Researcher: The target is a helix-turn-helix transcriptional regulator from Bacillaceae, and the binder is a nanobody.

Target sequence: MTNETFKLIRLYTGLSQQGFAEKINVGKATVSMIEGGKRPITDNVKSKLASHFDLTDDFFVYLEKMKSISHINNTIK

Starting nanobody: QVQLQESGGGLVQAGGSLRLSCAASGSILSLRAMGWYRQAPGKEREFVAGINSGGSTKYADSVKGRFTISRDNAKNTVYLQMNSLKPEDTAVYYCAVADIPFFGLKVDREENYGYWGQGTQVTVSS

The two are predicted to dock like this:
């Protein structure tokens, strides 16, 4: 999972960085640093994502489709 | 802002069937995961069945093959068809709706449900 995909997940939930941090039980600084490219997505963060989200192949296929037609692109950090 | 009303509980003999209904009101219901939980006396509340916005389902192992969750988005209603009922299925059954309207939420994660009904009693006699 890339840091860009992490941000896309949050954006599609409709949650702020703070709201997303609260939902997956991480610090807001962790979310902001991952999305800013300043911190990698650790196995601990991946585990916390997987505890709340069904991260299947179909889920990522959907994200790729929405990314290709969205105003949100890889240059927005 | 999401309101839930369960119905269809009652007393049934072992081997019988019941259909629970849960009418929901609120915004963006077609995008929300819905589920059923149950709590027997002296036990923790446990996951029974869940269904996401795309119709994908998950079941607790103890009910797999006997229970079927479905949803009718036109009526904003989720159903639990319970067949081959056993005395151990005796519990209060709760309808639940996801806290956010997102298709990718795990339907068997209790923390993903922010709205809960009052519960309906199901009693299965031997």
């Amino acid at each position: 999972m890339t840091n860009e995909t992490f941000k896309l997940i949050r954006l599609y939930t409709g949650l702020s960085q703070q709201g997303f941090a609260e939902k997956i039980n991480v610090g807001k600084a962790t979310v902001s640093m991952i999305e800013g490219g300043k911190r990698p997505i650790t196995d601990n963060v991946k585990s916390k994502l997987a505890s709340h989200f069904d991260l299947t192949d179909d889920f990522f296929v959907y994200l790729e489709k929405m990314k290709s037609i969205s105003h949100i692109n890889n240059t927005i950090k | 802002q999401v309101q839930l009303q369960e119905s269809g509980g009652g007393l049934v003999q072992a081997g019988g069937s019941l259909r629970l209904s849960c009418a929901a009101s609120g915004s963006i219901l077609s995008l929300r995961a819905m589920g059923w939980y149950r709590q027997a006396p002296g036990k923790e509340r446990e996951f029974v069945a869940g269904i996401n916005s795309g119709g994908s389902t998950k079941y607790a192992d103890s009910v797999k093959g006997r229970f079927t969750i479905s949803r009718d988005n036109a009526k904003n209603t989720v159903y639990l068809q319970m067949n081959s009922l056993k005395p151990e299925d005796t519990a209060v059954y709760y309808c639940a709706v996801a806290d956010i309207p997102f298709f990718g939420l795990k339907v068997d994660r209790e923390e993903n449900y922010g709205y809960w009904g009052q519960g309906t009693q199901v009693t299965v006699s031997s």

Where do they meet?

Modeller: The site spans target helices and loops, including Tyr12, Thr13, Lys23, the stretch from Ala50 to Asp54, Phe59 and Tyr62. The nanobody reaches it through CDR3. Numbering runs sequentially along each chain, without an antibody scheme. All structures and changes in binding here are computed predictions, not measurements.

Researcher: Binder Lys106 lies against target His52, Phe53 and Asp54, and hydrogen-bonds to the backbones of Ala50 and His52. What does K106Y do?

Modeller: It is predicted to weaken binding greatly, so the starting design remains our template, the best design so far. The variant has no reliable pose, though a rigid ring may fit poorly where the flexible lysine lies.

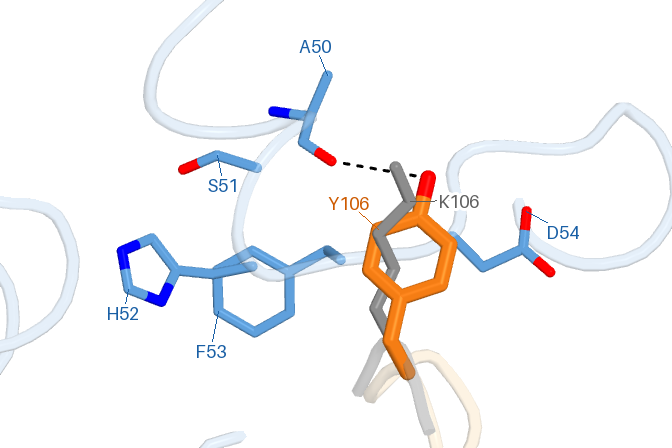
K106Y beside target Ala50 to Asp54, with the old side chain gray, the new one orange and target residues blue. Only one of the repeated predictions is pictured each time, with dashes for its possible hydrogen bonds; the text follows the consensus of the predictions, so the two can differ.

Researcher: What about F103L+R109Q? Binder Phe103 touches target Phe59 and Tyr62, while binder Arg109 rests on target Ser51 and His52.

Modeller: Predicted affinity is about the same, and the template stays. Leu103 makes no lasting contact, while Gln109 hydrogen-bonds to the Ser51 backbone and touches His52. Binder Glu111 gains a hydrogen bond to target Asn25, and binder Asn112 settles against His52. Losses and gains may cancel.

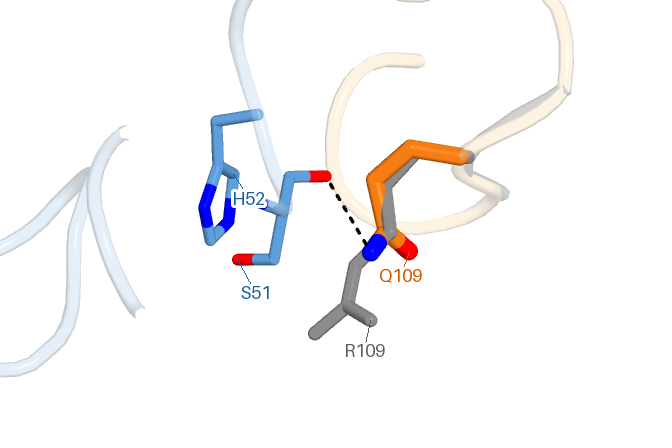
R109Q with target Ser51 and His52.

Researcher: F102L+L105A changes Phe102, which sits among target Tyr12, Thr13, Phe53 and Phe59, and Leu105, which also touches Phe53. How does it fare?

Modeller: It brings a large predicted loss and is dropped. Its placement is uncertain. Shrinking both side chains may remove too much hydrophobic contact around Phe53, but neither mutation can be blamed alone.

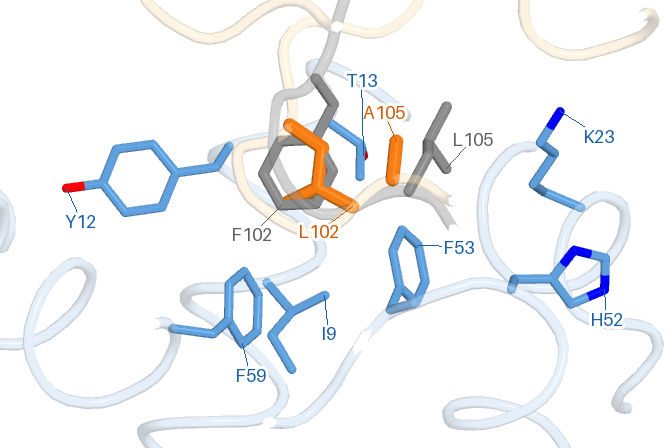
F102L+L105A near target Tyr12, Thr13, Phe53 and Phe59.

Researcher: And R109S, replacing the arginine that leans on target Ser51 and His52?

Modeller: That is predicted to be helpful, and it enters the template. Ser109 hydrogen-bonds to the Ser51 backbone, although binder Lys106 loses its bond to target Ala50. A short polar group may suit this spot because it has less freedom to lose than arginine.

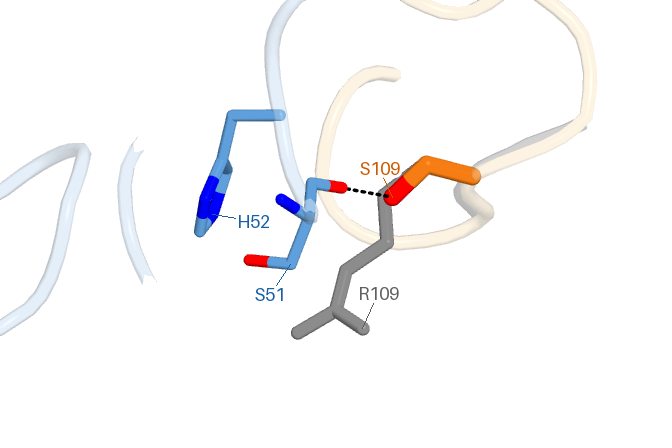
R109S beside target Ser51 and His52.

Researcher: Binder Phe103 still contacts target Phe59 and Tyr62, and binder Gly104 shares a backbone hydrogen bond with target Asp54. What happens with F103Q+G104W?

Modeller: Predicted affinity is higher, and both mutations are carried forward. Gln103 has no consistent partner, but Trp104 keeps the backbone bond and takes over Phe59 and Tyr62. The broad indole may cover this aromatic patch better, though the two contributions cannot be separated.

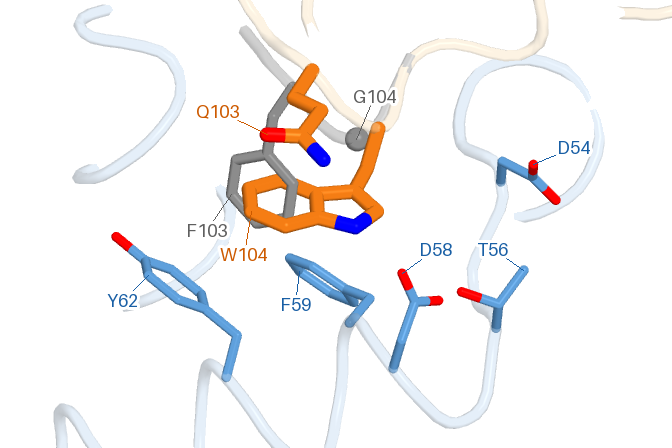
F103Q+G104W with target Asp54, Thr56, Asp58, Phe59 and Tyr62.

Researcher: Binder Asp99 forms a salt bridge with target Lys23. How does D99N compare?

Modeller: It is predicted to be harmful, so Asp99 stays. Asn99 still hydrogen-bonds to Lys23 and is similar in size, which suggests that the negative charge itself matters.

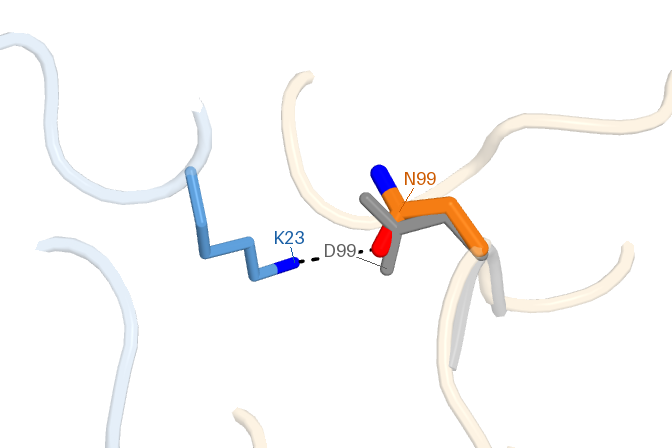
D99N beside target Lys23.

Researcher: What does L105G do, given that the leucine rests against target Phe53?

Modeller: Predicted affinity is far lower, leaving the template unchanged. There is no dependable structure to inspect. Glycine removes the side chain and loosens the backbone, and either could unsettle the loop.

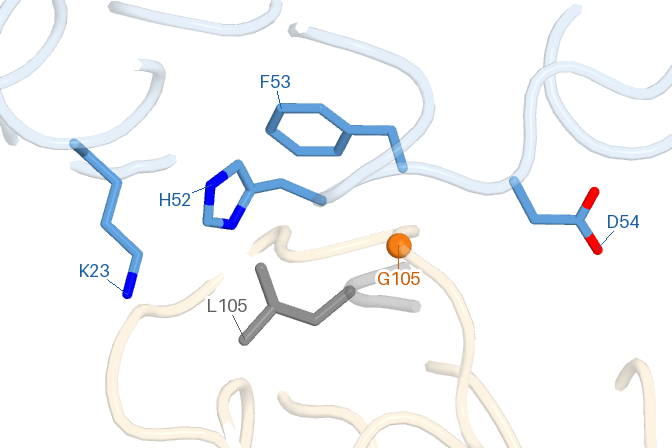
L105G with target Lys23, His52, Phe53 and Asp54.

Researcher: F102I replaces the ring touching target Tyr12, Thr13, Phe53 and Phe59. What is the result?

Modeller: A predicted gain, and this variant becomes the template. Ile102 gives up Phe59 but keeps the others. The backbone of binder Gln103 now hydrogen-bonds to Tyr12, and binder Trp104 gains contact with target Tyr12 and Asp54. A more compact hydrophobic residue may let its neighbours move closer.

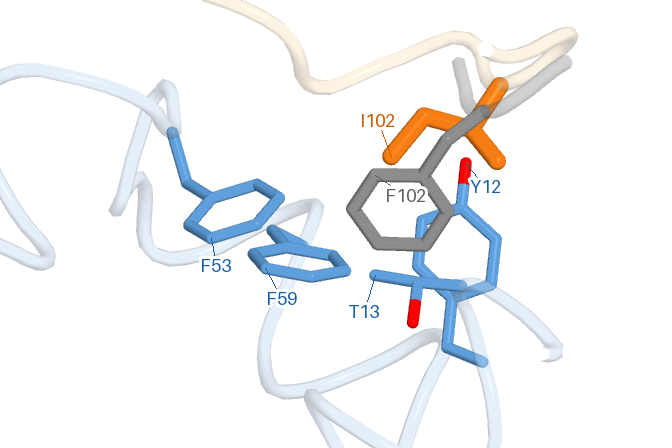
F102I among target Tyr12, Thr13, Phe53 and Phe59.

Researcher: In this template, binder Lys106 runs along target Ser51 to Asp54, with a backbone bond to His52. How does K106Y fare here?

Modeller: Again it is predicted to be very harmful, and lysine stays. No trustworthy pose emerges. The repeat suggests a problem with tyrosine at this position that the surrounding mutations do not relieve.

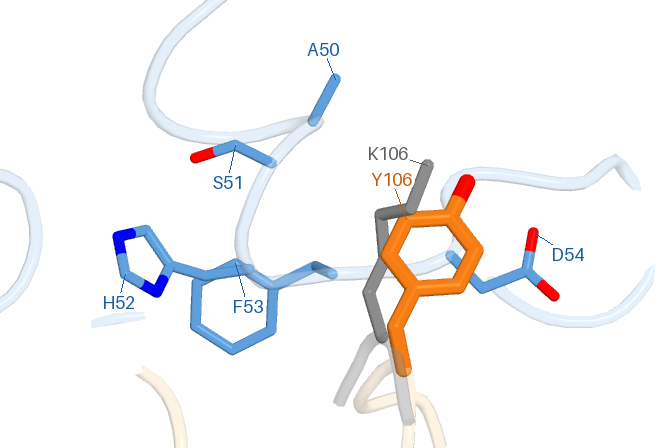
K106Y with target Ala50, Ser51, His52, Phe53 and Asp54.

Researcher: And L105Y, at the leucine that contacts target Phe53?

Modeller: It is predicted to strengthen binding and joins the template. Tyr105 keeps the Phe53 contact and hydrogen-bonds to target Lys23. Binder Lys106 gains a salt bridge with target Asp54. Lys23 also bonds to the backbone of binder Glu111, while losing its contacts with binder Ile100 and Asn112. Tyrosine plausibly serves both a nonpolar and a polar neighbour.

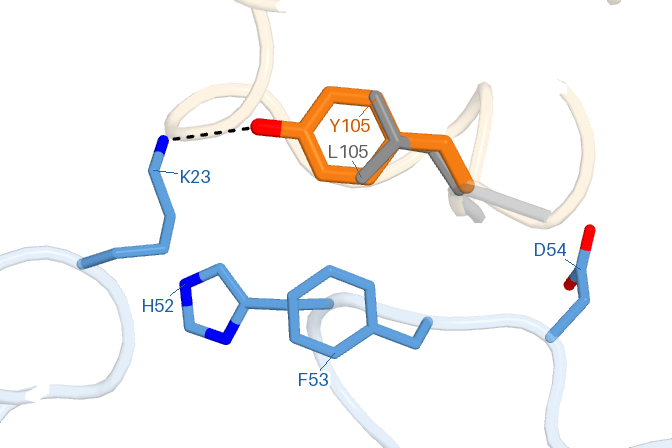
L105Y near target Lys23, His52, Phe53 and Asp54.

Researcher: Binder Ile102 touches target Tyr12, Thr13 and Phe53. What follows from I102V?

Modeller: Predicted affinity is lower, so isoleucine is retained. Val102 reaches Tyr12 and Thr13 but misses Phe53, and binder Trp104 no longer rests against target Asp54. Valine, one carbon smaller, seems too short for the space.

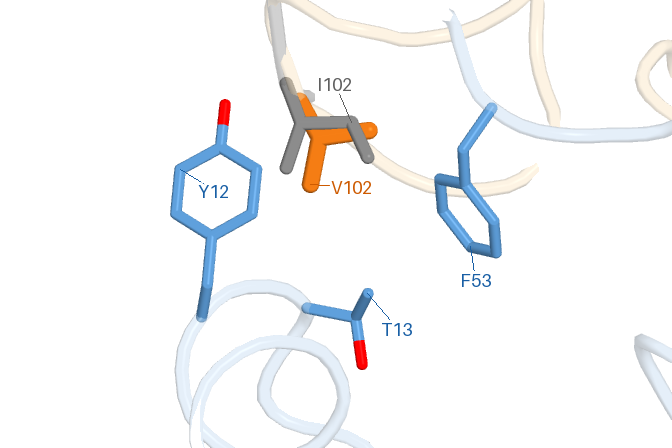
I102V with target Tyr12, Thr13 and Phe53.

Researcher: Binder Lys106 now lies against target His52 and Phe53, with the His52 backbone bond and the Asp54 salt bridge. What about K106R?

Modeller: It is predicted to be harmless but no real advance, so the template keeps lysine. Arg106 retains the backbone bond, adds a hydrogen bond to the target's Ala50 backbone and lies along Ser51 to Asp54, without the salt bridge. Binder Asn112 stops resting against His52. Another long, flexible, positive side chain apparently fits.

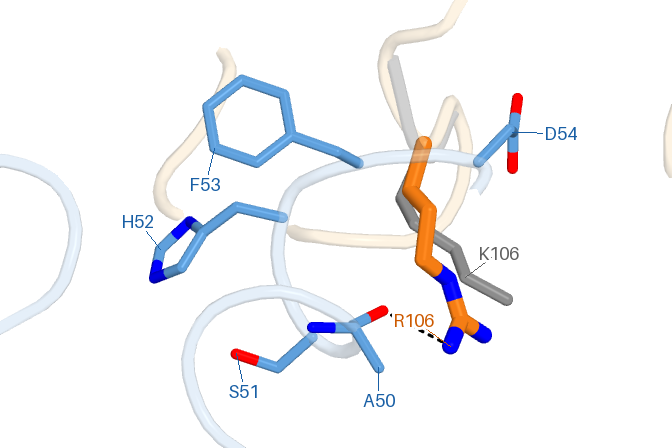
K106R alongside target Ala50 to Asp54.

Researcher: Consider I100N+W104I. Ile100 touches target Thr13. Trp104 by now contacts target Tyr12, Asp54, Asp58, Phe59 and Tyr62, hydrogen-bonding to Asp58 and, through its backbone, to Tyr12 and Asp54.

Modeller: The predicted loss is large, and neither mutation is kept. The variant cannot be placed with confidence. Losing the indole's broad coverage is a plausible cause, but the polar Asn100 could also contribute.

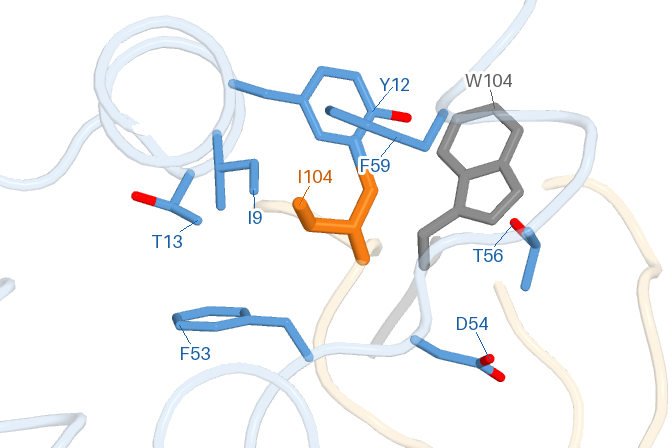
W104I near target Tyr12, Phe53, Asp54 and Phe59.

Researcher: What does K106W do in place of the lysine contacting target His52, Phe53 and Asp54?

Modeller: It is predicted to weaken binding sharply, and the template stands. Its contacts are uncertain. Together with the tyrosine and arginine variants, it suggests that this position accepts slender positive side chains but not bulky aromatic ones.

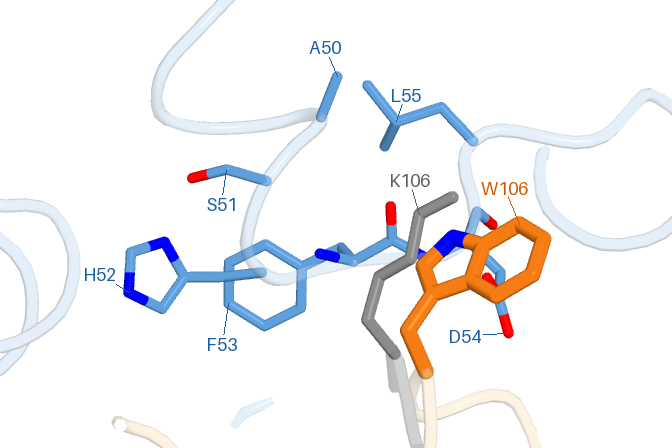
K106W laid onto the earlier design's pose, with target Ala50 to Leu55.

Researcher: Binder Ile102 sits against target Tyr12, Thr13 and Phe53, and the backbone of binder Gln103 bonds to Tyr12. How does I102P+Q103M compare?

Modeller: Predicted affinity is much lower, so the pair is set aside. No convincing pose shows why. Proline may bend the loop away from Tyr12, but methionine's part is not isolated.

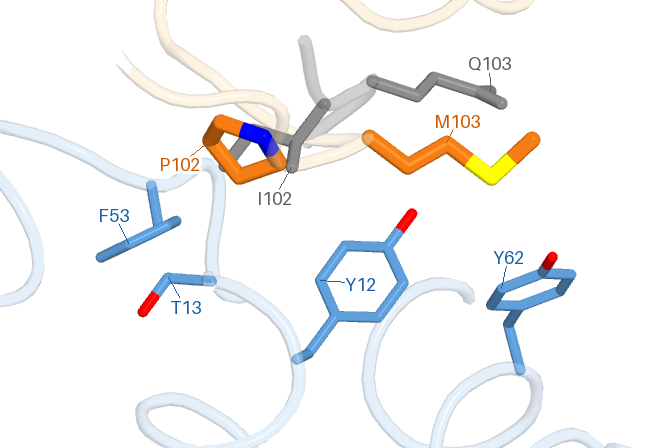
I102P+Q103M with target Tyr12, Thr13, Phe53 and Tyr62.

Researcher: Binder Tyr105 touches target Phe53 and hydrogen-bonds to target Lys23. What about Y105F?

Modeller: That is predicted to be severely harmful, so tyrosine stays. The variant has no well-defined pose. Phenylalanine lacks the hydroxyl that bonds to Lys23, yet so does leucine, which supports a clear pose in earlier templates. Perhaps a ring fits here only with that polar anchor, but the contacts do not fully explain the size of the loss.

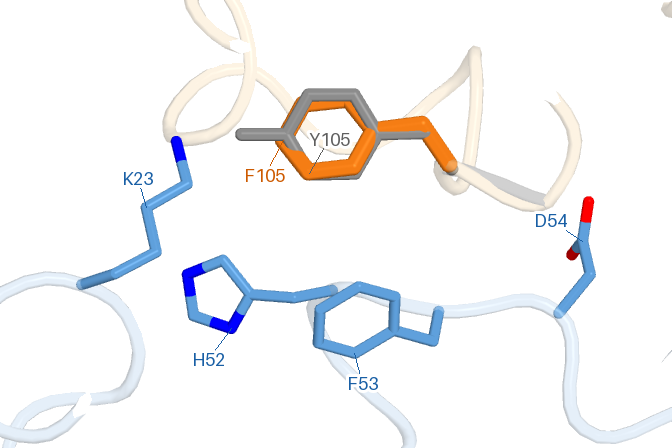
Y105F beside target Lys23, His52, Phe53 and Asp54.

Researcher: Which design is best overall?

Modeller: The one carrying F102I+F103Q+G104W+L105Y+R109S. Its predicted affinity is far higher than the starting nanobody's, and its interface is modelled with confidence.

Final sequence: QVQLQESGGGLVQAGGSLRLSCAASGSILSLRAMGWYRQAPGKEREFVAGINSGGSTKYADSVKGRFTISRDNAKNTVYLQMNSLKPEDTAVYYCAVADIPIQWYKVDSEENYGYWGQGTQVTVSS

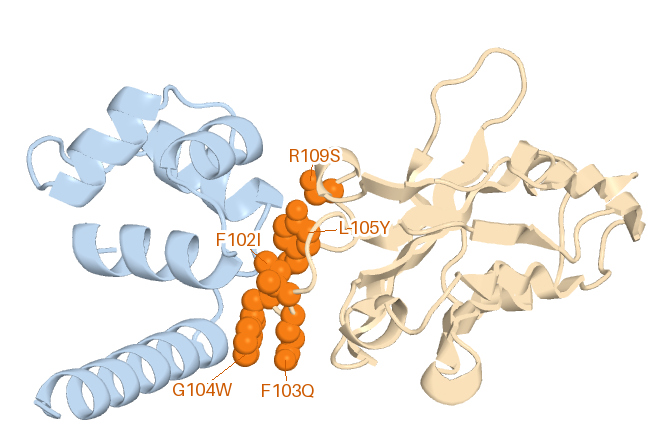
The whole final complex, with the target pale blue, the binder pale orange and side chains that differ from the start as orange spheres.

Researcher: What does this target want from a binder?

Modeller: The predictions favor a CDR3 that covers the target's aromatic residues while pairing with nearby charges and backbone groups. At its centre, they favor isoleucine at binder position 102, compact yet long enough to reach target Phe53. Tryptophan at 104, introduced together with Gln103, spans target Tyr12, Phe59 and Tyr62. Tyrosine at 105 links target Phe53 and Lys23.

Around that centre, they favor a negative charge at binder position 99 facing target Lys23, lysine or arginine at 106 along target His52 to Asp54, and a small polar serine at 109 for the target's Ser51 backbone. The backbone bonds from binder positions 104 and 106 to target Asp54 and His52 persist from start to finish.

The predictions argue against neutralizing position 99, shortening 102 to valine, putting glycine or phenylalanine at 105, or placing tyrosine or tryptophan at 106. They also disfavor F102L+L105A, I100N+W104I and I102P+Q103M, though that evidence applies only to the pairs.